Fitting a minibinder to an archaeal methyltransferase

A tryptophan on a target helix is the most distinctive residue of this site, with a broad ring that several side chains can lean against at once. The target is the fibrillarin-like rRNA/tRNA 2'-O-methyltransferase of a Candidatus Bathyarchaeota archaeon, and the binder is an 84-residue minibinder. All structures and binding effects here were computed, not measured, and may be mistaken.

Target sequence: MKLREVFQGVYEVEDEEGNHIATLSIAPGTLVYGEKVIKVGGNEYRVWNPYRSKIAAAIIKGLKNFFIKPGWRILYLGAASGTTVSHVSDIVGPSGIVYAVEVAHRPFRDFIEKVSGKRRNVVPILADARNVFEYSWLLQEVETVYCDVAQPDEVDIAVMNADAFLRKNGFLVIALKASSVDSTRKASEIFEKEEAKIEETGRYKIEETVDIEPYAMMHELIVSRKL

Starting binder: MLKKAKDKIWEILDDFLKKATKDDDDETSLYKQLQKALKELFKELEKENKDNDKLKKEFQKELVKAEQEFVSLLLIIKKKKKKK

The predicted pose of the binder on its target:
Amino acid sequence: MKLREVFQGVYEVEDEEGNHIATLSIAPGTLVYGEKVIKVGGNEYRVWNPYRSKIAAAIIKGLKNFFIKPGWRILYLGAASGTTVSHVSDIVGPSGIVYAVEVAHRPFRDFIEKVSGKRRNVVPILADARNVFEYSWLLQEVETVYCDVAQPDEVDIAVMNADAFLRKNGFLVIALKASSVDSTRKASEIFEKEEAKIEETGRYKIEETVDIEPYAMMHELIVSRKL
Amino acid sequence: MLKKAKDKIWEILDDFLKKATKDDDDETSLYKQLQKALKELFKELEKENKDNDKLKKEFQKELVKAEQEFVSLLLIIKKKKKKK
């Protein structure tokens, strides 16, 4: 069994089933979404499923500009039931924090039970990410804003939150589903249009885009920096 | 001043934990009510301490601690109700 750190807090683990991306659990003995756990030297490495997490998909697809580090503060928009947030929580560790925003009551209930109730570095926020001032009272400035809200105005939502909370030179990262913006046009046209919206702000510069097919169809991950 | 703010924050937490024990409200609804109460307290503390960024950050840290403790205790309360 081989174990290699590919980014701070992100590991490549090889076993009989092949190569896996994994994070080191800060809540050992617990599961979030039935993930595979590989035990090495008294540590629990939670396999990060790229079919369940767009960040894992992006890493496997060659992401260069990783946007999560130990000790960082992360604003996560669209937490859902918390699959990806739980891995982000592992990476930022006990010195970091994840502010996780979700508007839907049922996923939020699951998120509390499986993620934030068991992880002291996760702050659950029940809110619409469009209403930034509903949760600004909880937040300090963050190193990364990550947005995965499948809405037509996702880029606007992401920029609004980054304007409010993201530090200079911080990462603005968007998981963009083309069909959520416009289901009647080619994905490539939608990606170009939405990327242009980011650049046209004059406040963010796109550093990298990663096509995350086949893990998420008609999706890309856009990594930007706040100027 | 920070001690009094902490006492108020944790008093609100206590009130909502008592409510969680007695009421049939779902966990999400109770959490939303707690969020609103803590937000309103933060607004009062911010108004009373204008232009004190250090104190504002200390309030935010304590509010986060209270919210996280509520989530943890809510899971315990939920398990007890489910077994009954």

The binder's second and third helices surrounded that tryptophan, W137, and reached across a target strand carrying P124 and L126 to a helix carrying F108 and E113. Each design changed the running best, initially this starting binder.

The first design made Y31F in the second helix, where tyrosine touched target F108 and P124 and hydrogen-bonded to the P124 backbone. The prediction for Y31F: probably a far better binder. Phenylalanine lay against target F108, I112, P124 and L126, suggesting that this greasy patch suited a bare ring more than one with a hydroxyl. It became the running best.

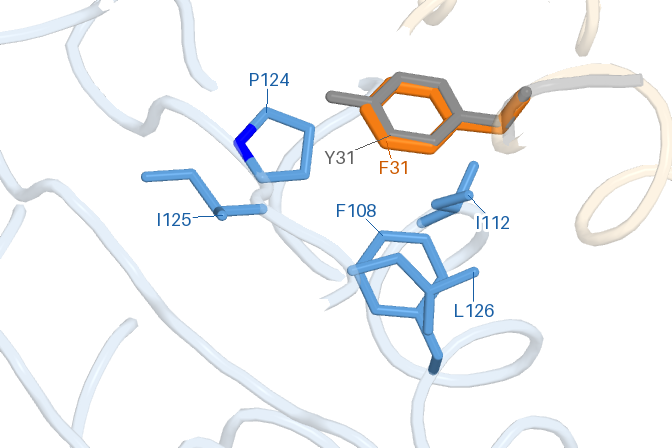
Y31F, with the old side chain gray, the new one orange, and target F108, I112, P124, I125 and L126 blue. Dashes in these pictures mark polar contacts in a single prediction; the text counts only contacts that most of the models share.

Next came L63I in the third helix, at a leucine resting on target W137. Carrying L63I, the binder was about unchanged in predicted binding, so leucine stayed. Isoleucine also reached W137, and small contact gains and losses elsewhere may have balanced.

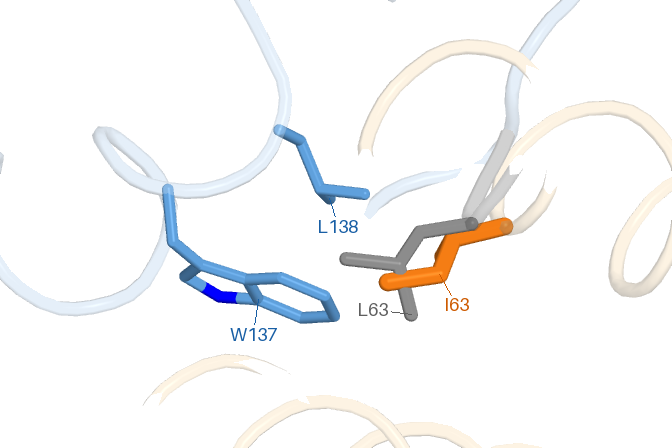
L63I beside target W137 and L138.

L38V shortened a second-helix leucine that also leaned on target W137. Against the running best, the variant lost heavily on predicted affinity and was dropped. Valine still touched W137, so the contacts alone did not explain the loss. Its shorter reach or weaker taste for helices may have mattered.

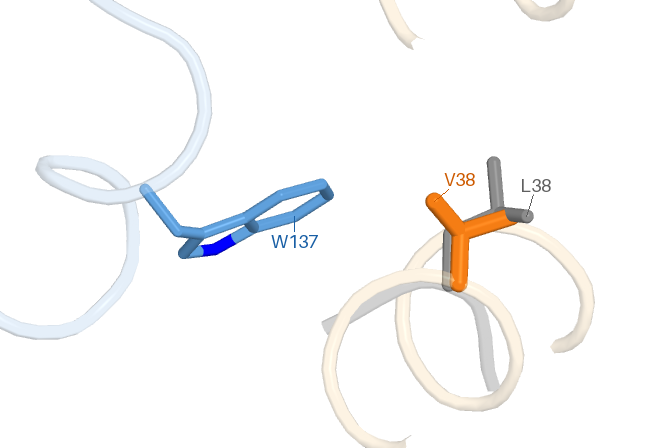
L38V beside target W137.

F31L, V64I and E67V came together. Binder F31 occupied the greasy patch, while V64 and E67 on the third helix only grazed the area around target V123 and L138. The computed verdict: probably a worse binder, and not kept. I64 settled against target I97, Y99 and L138, V67 remained marginal, and L31 lost target I112 and L126. Removing the ring was a plausible cause, though it was not tested alone.

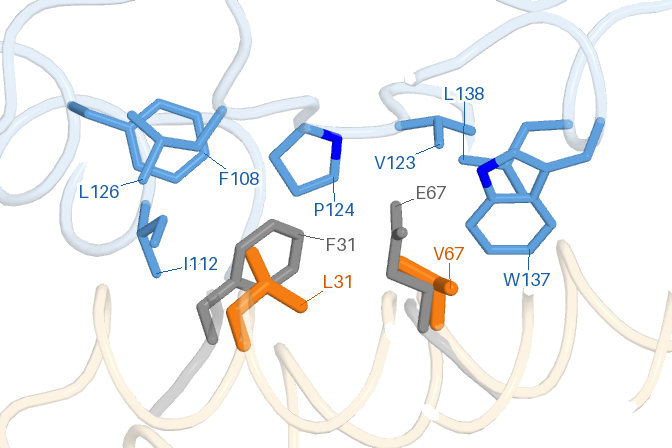
F31L and E67V among target F108, I112, P124, L126 and L138.

T28V and K39H changed the second helix, where threonine touched target H105, F108 and L126, and lysine touched W137. Carrying both, the binder improved in predicted binding and became the running best. V28 traded target L126 for R109, while H39 met target E134 and W137 and hydrogen-bonded to the tryptophan. Either the less polar valine or the histidine ring could have helped.

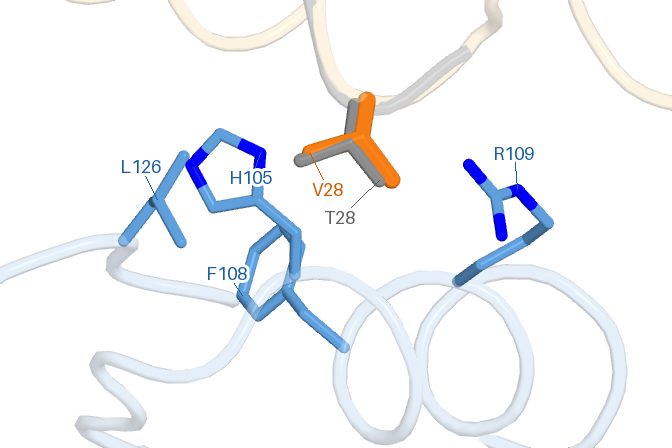
T28V with target H105, F108, R109 and L126.

F42Y added a hydroxyl to a second-helix ring lying against target W137. Against the running best, it roughly tied on modelled affinity and was set aside. Tyrosine kept the same contact, and its hydroxyl apparently found nothing useful to do.

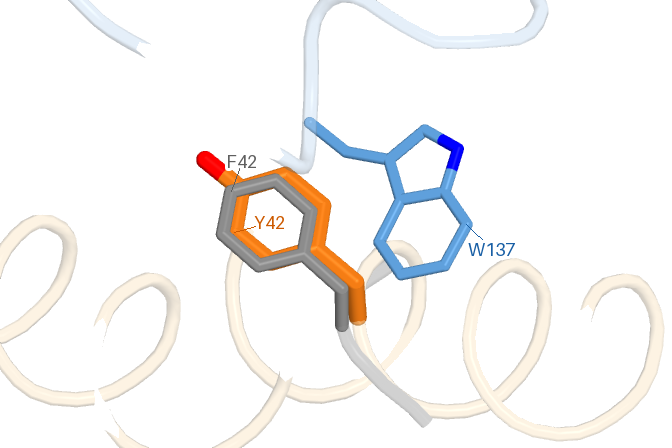
F42Y next to target W137.

The next design combined T21D, E67I and K82A. Binder T21 in the first helix and K82 in the third had no lasting target contact, and E67 skimmed target V123, P124 and L138. The prediction: probably a better binder, so all three were carried forward. I67 nestled against target P124 and L138, while D21 and A82 stayed out of contact. Replacing a charge beside nonpolar residues was the likeliest benefit, but no design isolated it.

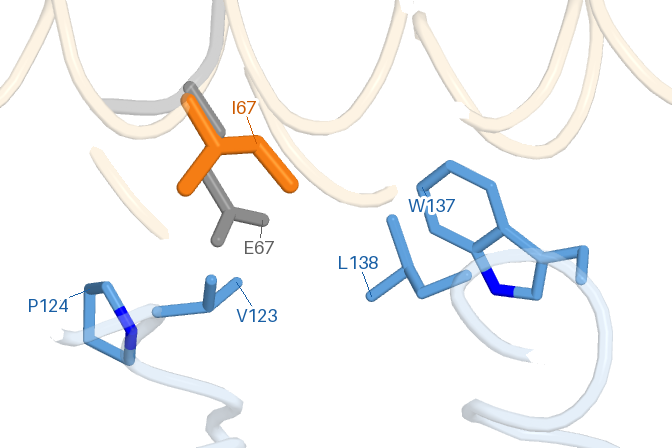
E67I with target V123, P124, W137 and L138.

L63I returned on this new background, with the leucine still on target W137. Carrying it, the binder was expected to bind about as well as the running best, which stood. Isoleucine again held the contact, so either shape seemed acceptable, although some contacts elsewhere slipped.

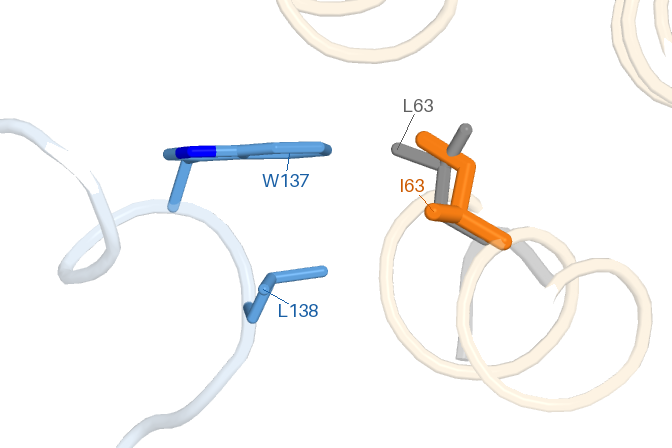
L63I near target W137 and L138.

H39T, Q60W and Q68V were tried as a set. Binder H39 touched target E134 and W137. On the third helix, Q60 hydrogen-bonded to target Q140 and the W137 backbone, and Q68 to the target's R120 backbone. Against the running best, this variant lost on predicted affinity and was discarded. T39 and W60 both hydrogen-bonded to W137, but the E134 contact and the bonds to Q140 and R120 disappeared. Nonpolar contact may not have repaid those losses, though no single change could be blamed.

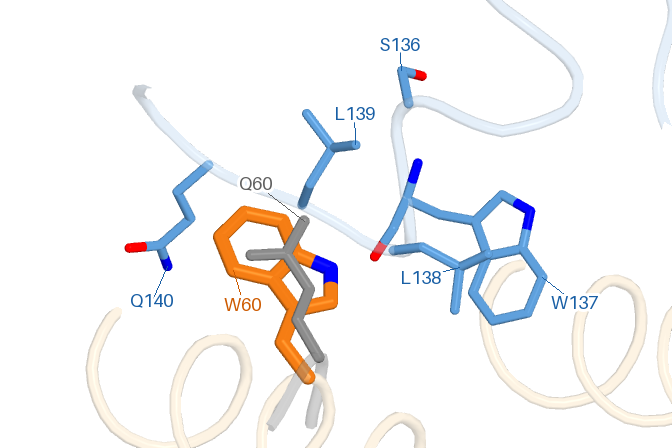
Q60W with target S136, W137, L138, L139 and Q140.

E27V was then paired with L63I. Binder E27, on the second helix, touched target R109 and the similarly charged E113, while L63 touched W137. The modelled result: probably a neutral pair, and neither was kept. V27 met target I112 instead, and I63 stayed on W137. Relief from repulsion may have offset the lost attraction to arginine.

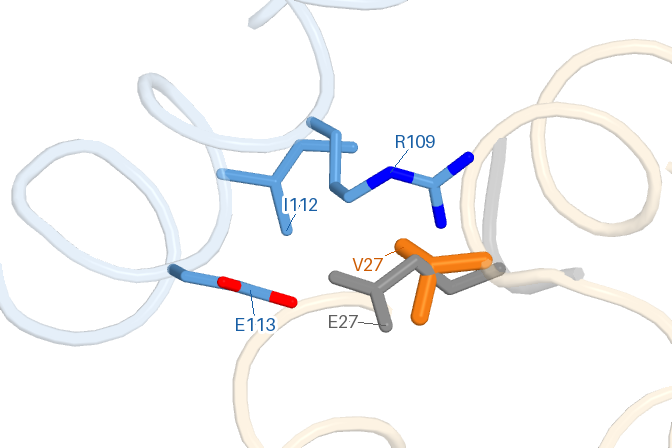
E27V with target R109, I112 and E113.

I67W and L75N altered the third helix, where isoleucine sat on target P124 and L138, and leucine on E113, G117 and K118. Carrying both, the binder was severely impaired in predicted binding, and the running best stood. W67 added contact with target W137 and a bond to the P124 backbone, but binder Q35 lost its hold on W137, and N75 hardly reached the target. Crowding at 67, lost nonpolar cover at 75, or both could have been responsible.

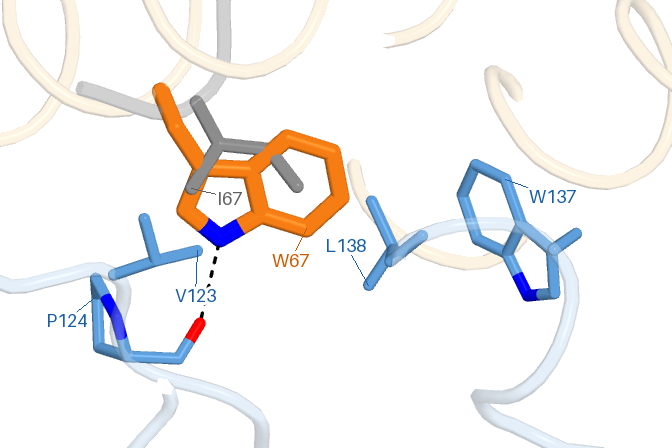
I67W among target V123, P124, W137 and L138.

F42Y was tried again, with the phenylalanine still against target W137. The variant about matched the running best on computed affinity and was not adopted. Tyrosine touched the same residue, suggesting once more that the shared ring did the work.

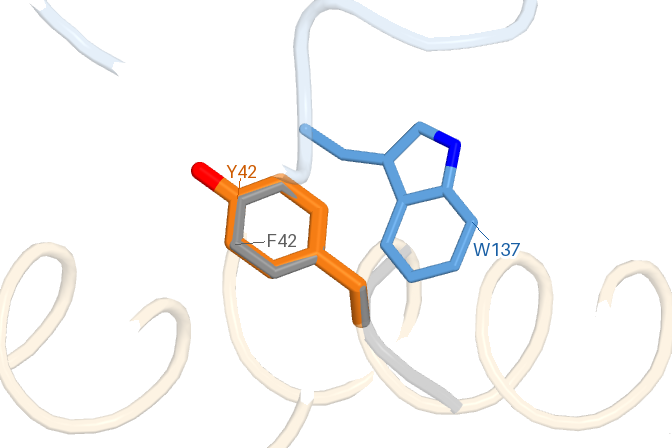
F42Y beside target W137.

Another design joined E27V with S72P and K80E in the third helix. Binder E27 lay against target R109 and E113, S72 brushed G117, and K80 had no regular partner. The prediction: probably neutral, so nothing carried over. V27 reached target I112, P72 grazed G117 and R120, and E80 stayed clear. Proline usually strains a helix, and neighboring contacts did shift, yet no net cost appeared.

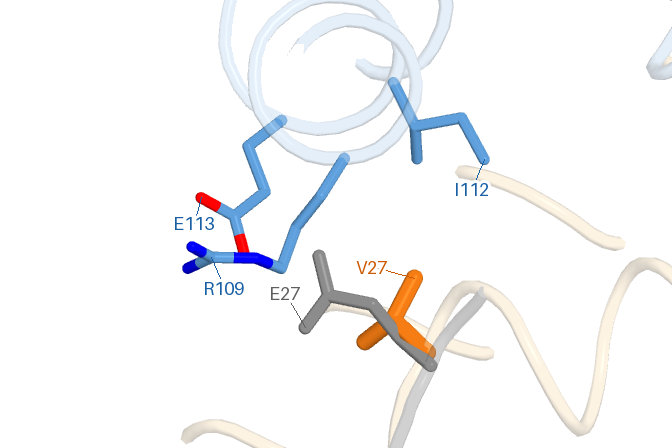
E27V near target R109, I112 and E113.

E27V was also made alone, removing the glutamate from beside target R109 and E113. Carrying only this change, the binder was essentially unchanged in modelled binding, and glutamate stayed. Valine again found target I112, supporting the idea of an even trade between mixed charge effects and a small nonpolar contact.

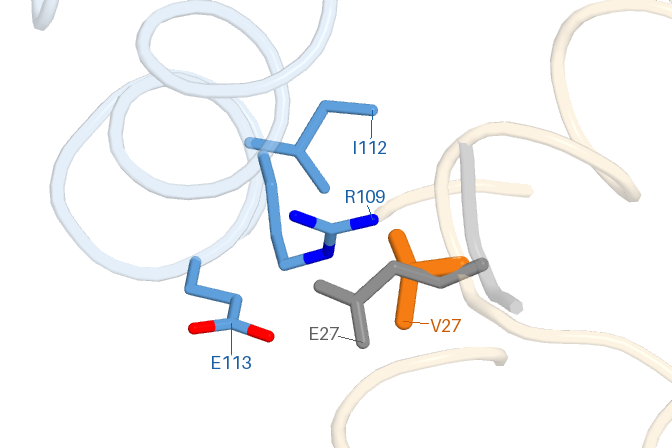
E27V alongside target R109, I112 and E113.

I76Q replaced a third-helix isoleucine that had no persistent target contact. The computed verdict: probably a neutral change, and it was left out. Glutamine found no partner either, presumably because the position lay outside the interface.

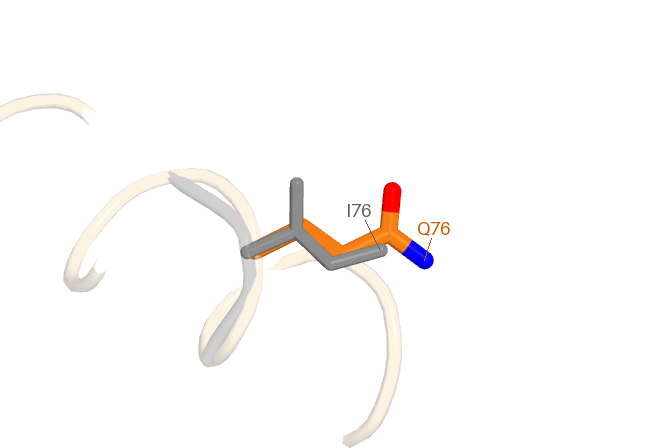
I76Q, with no target residue near enough to show.

The best design overall carried T21D, T28V, Y31F, K39H, E67I and K82A. It was predicted to bind far better than the start, with a confidently modelled interface.

Final binder: MLKKAKDKIWEILDDFLKKADKDDDDEVSLFKQLQKALHELFKELEKENKDNDKLKKEFQKELVKAIQEFVSLLLIIKKKKAKK

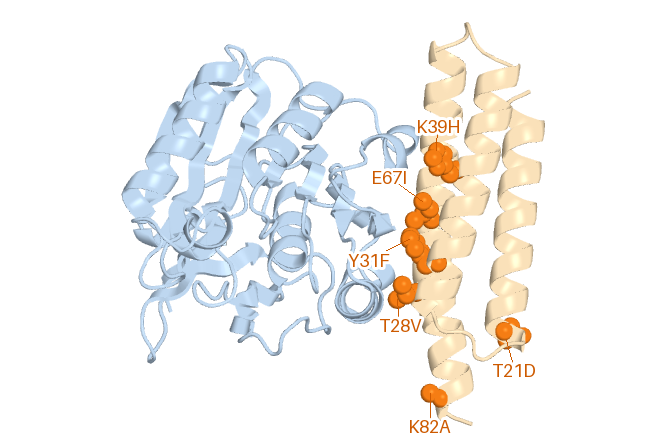
The final complex, with the target pale blue, the binder pale orange, and side chains that differ from the start as orange spheres.

For this target, the predictions favor nonpolar side chains of well-matched size in two areas. On the patch formed by target F108, I112, P124 and L126, the clearest preference is phenylalanine at binder position 31. Around target W137, they favor leucine over valine at 38, while accepting phenylalanine or tyrosine at 42 and leucine or isoleucine at 63. Binder V28, H39 and I67 also belong to the favored interface, though each arrived with other changes.

The favored design keeps glutamines at 35, 60 and 68 to hydrogen-bond with the target backbone, and leucine at 75 to cover target G117 and its neighbors. Binder D26, E69 and K78 form salt bridges with target R109, R120 and E113, respectively. The predictions argue directly against tyrosine at 31 and valine at 38. More tentatively, since the evidence comes from combined changes, they discourage shrinking 31, placing tryptophan at 67, making 75 polar, or swapping the glutamines at 60 and 68 for nonpolar residues.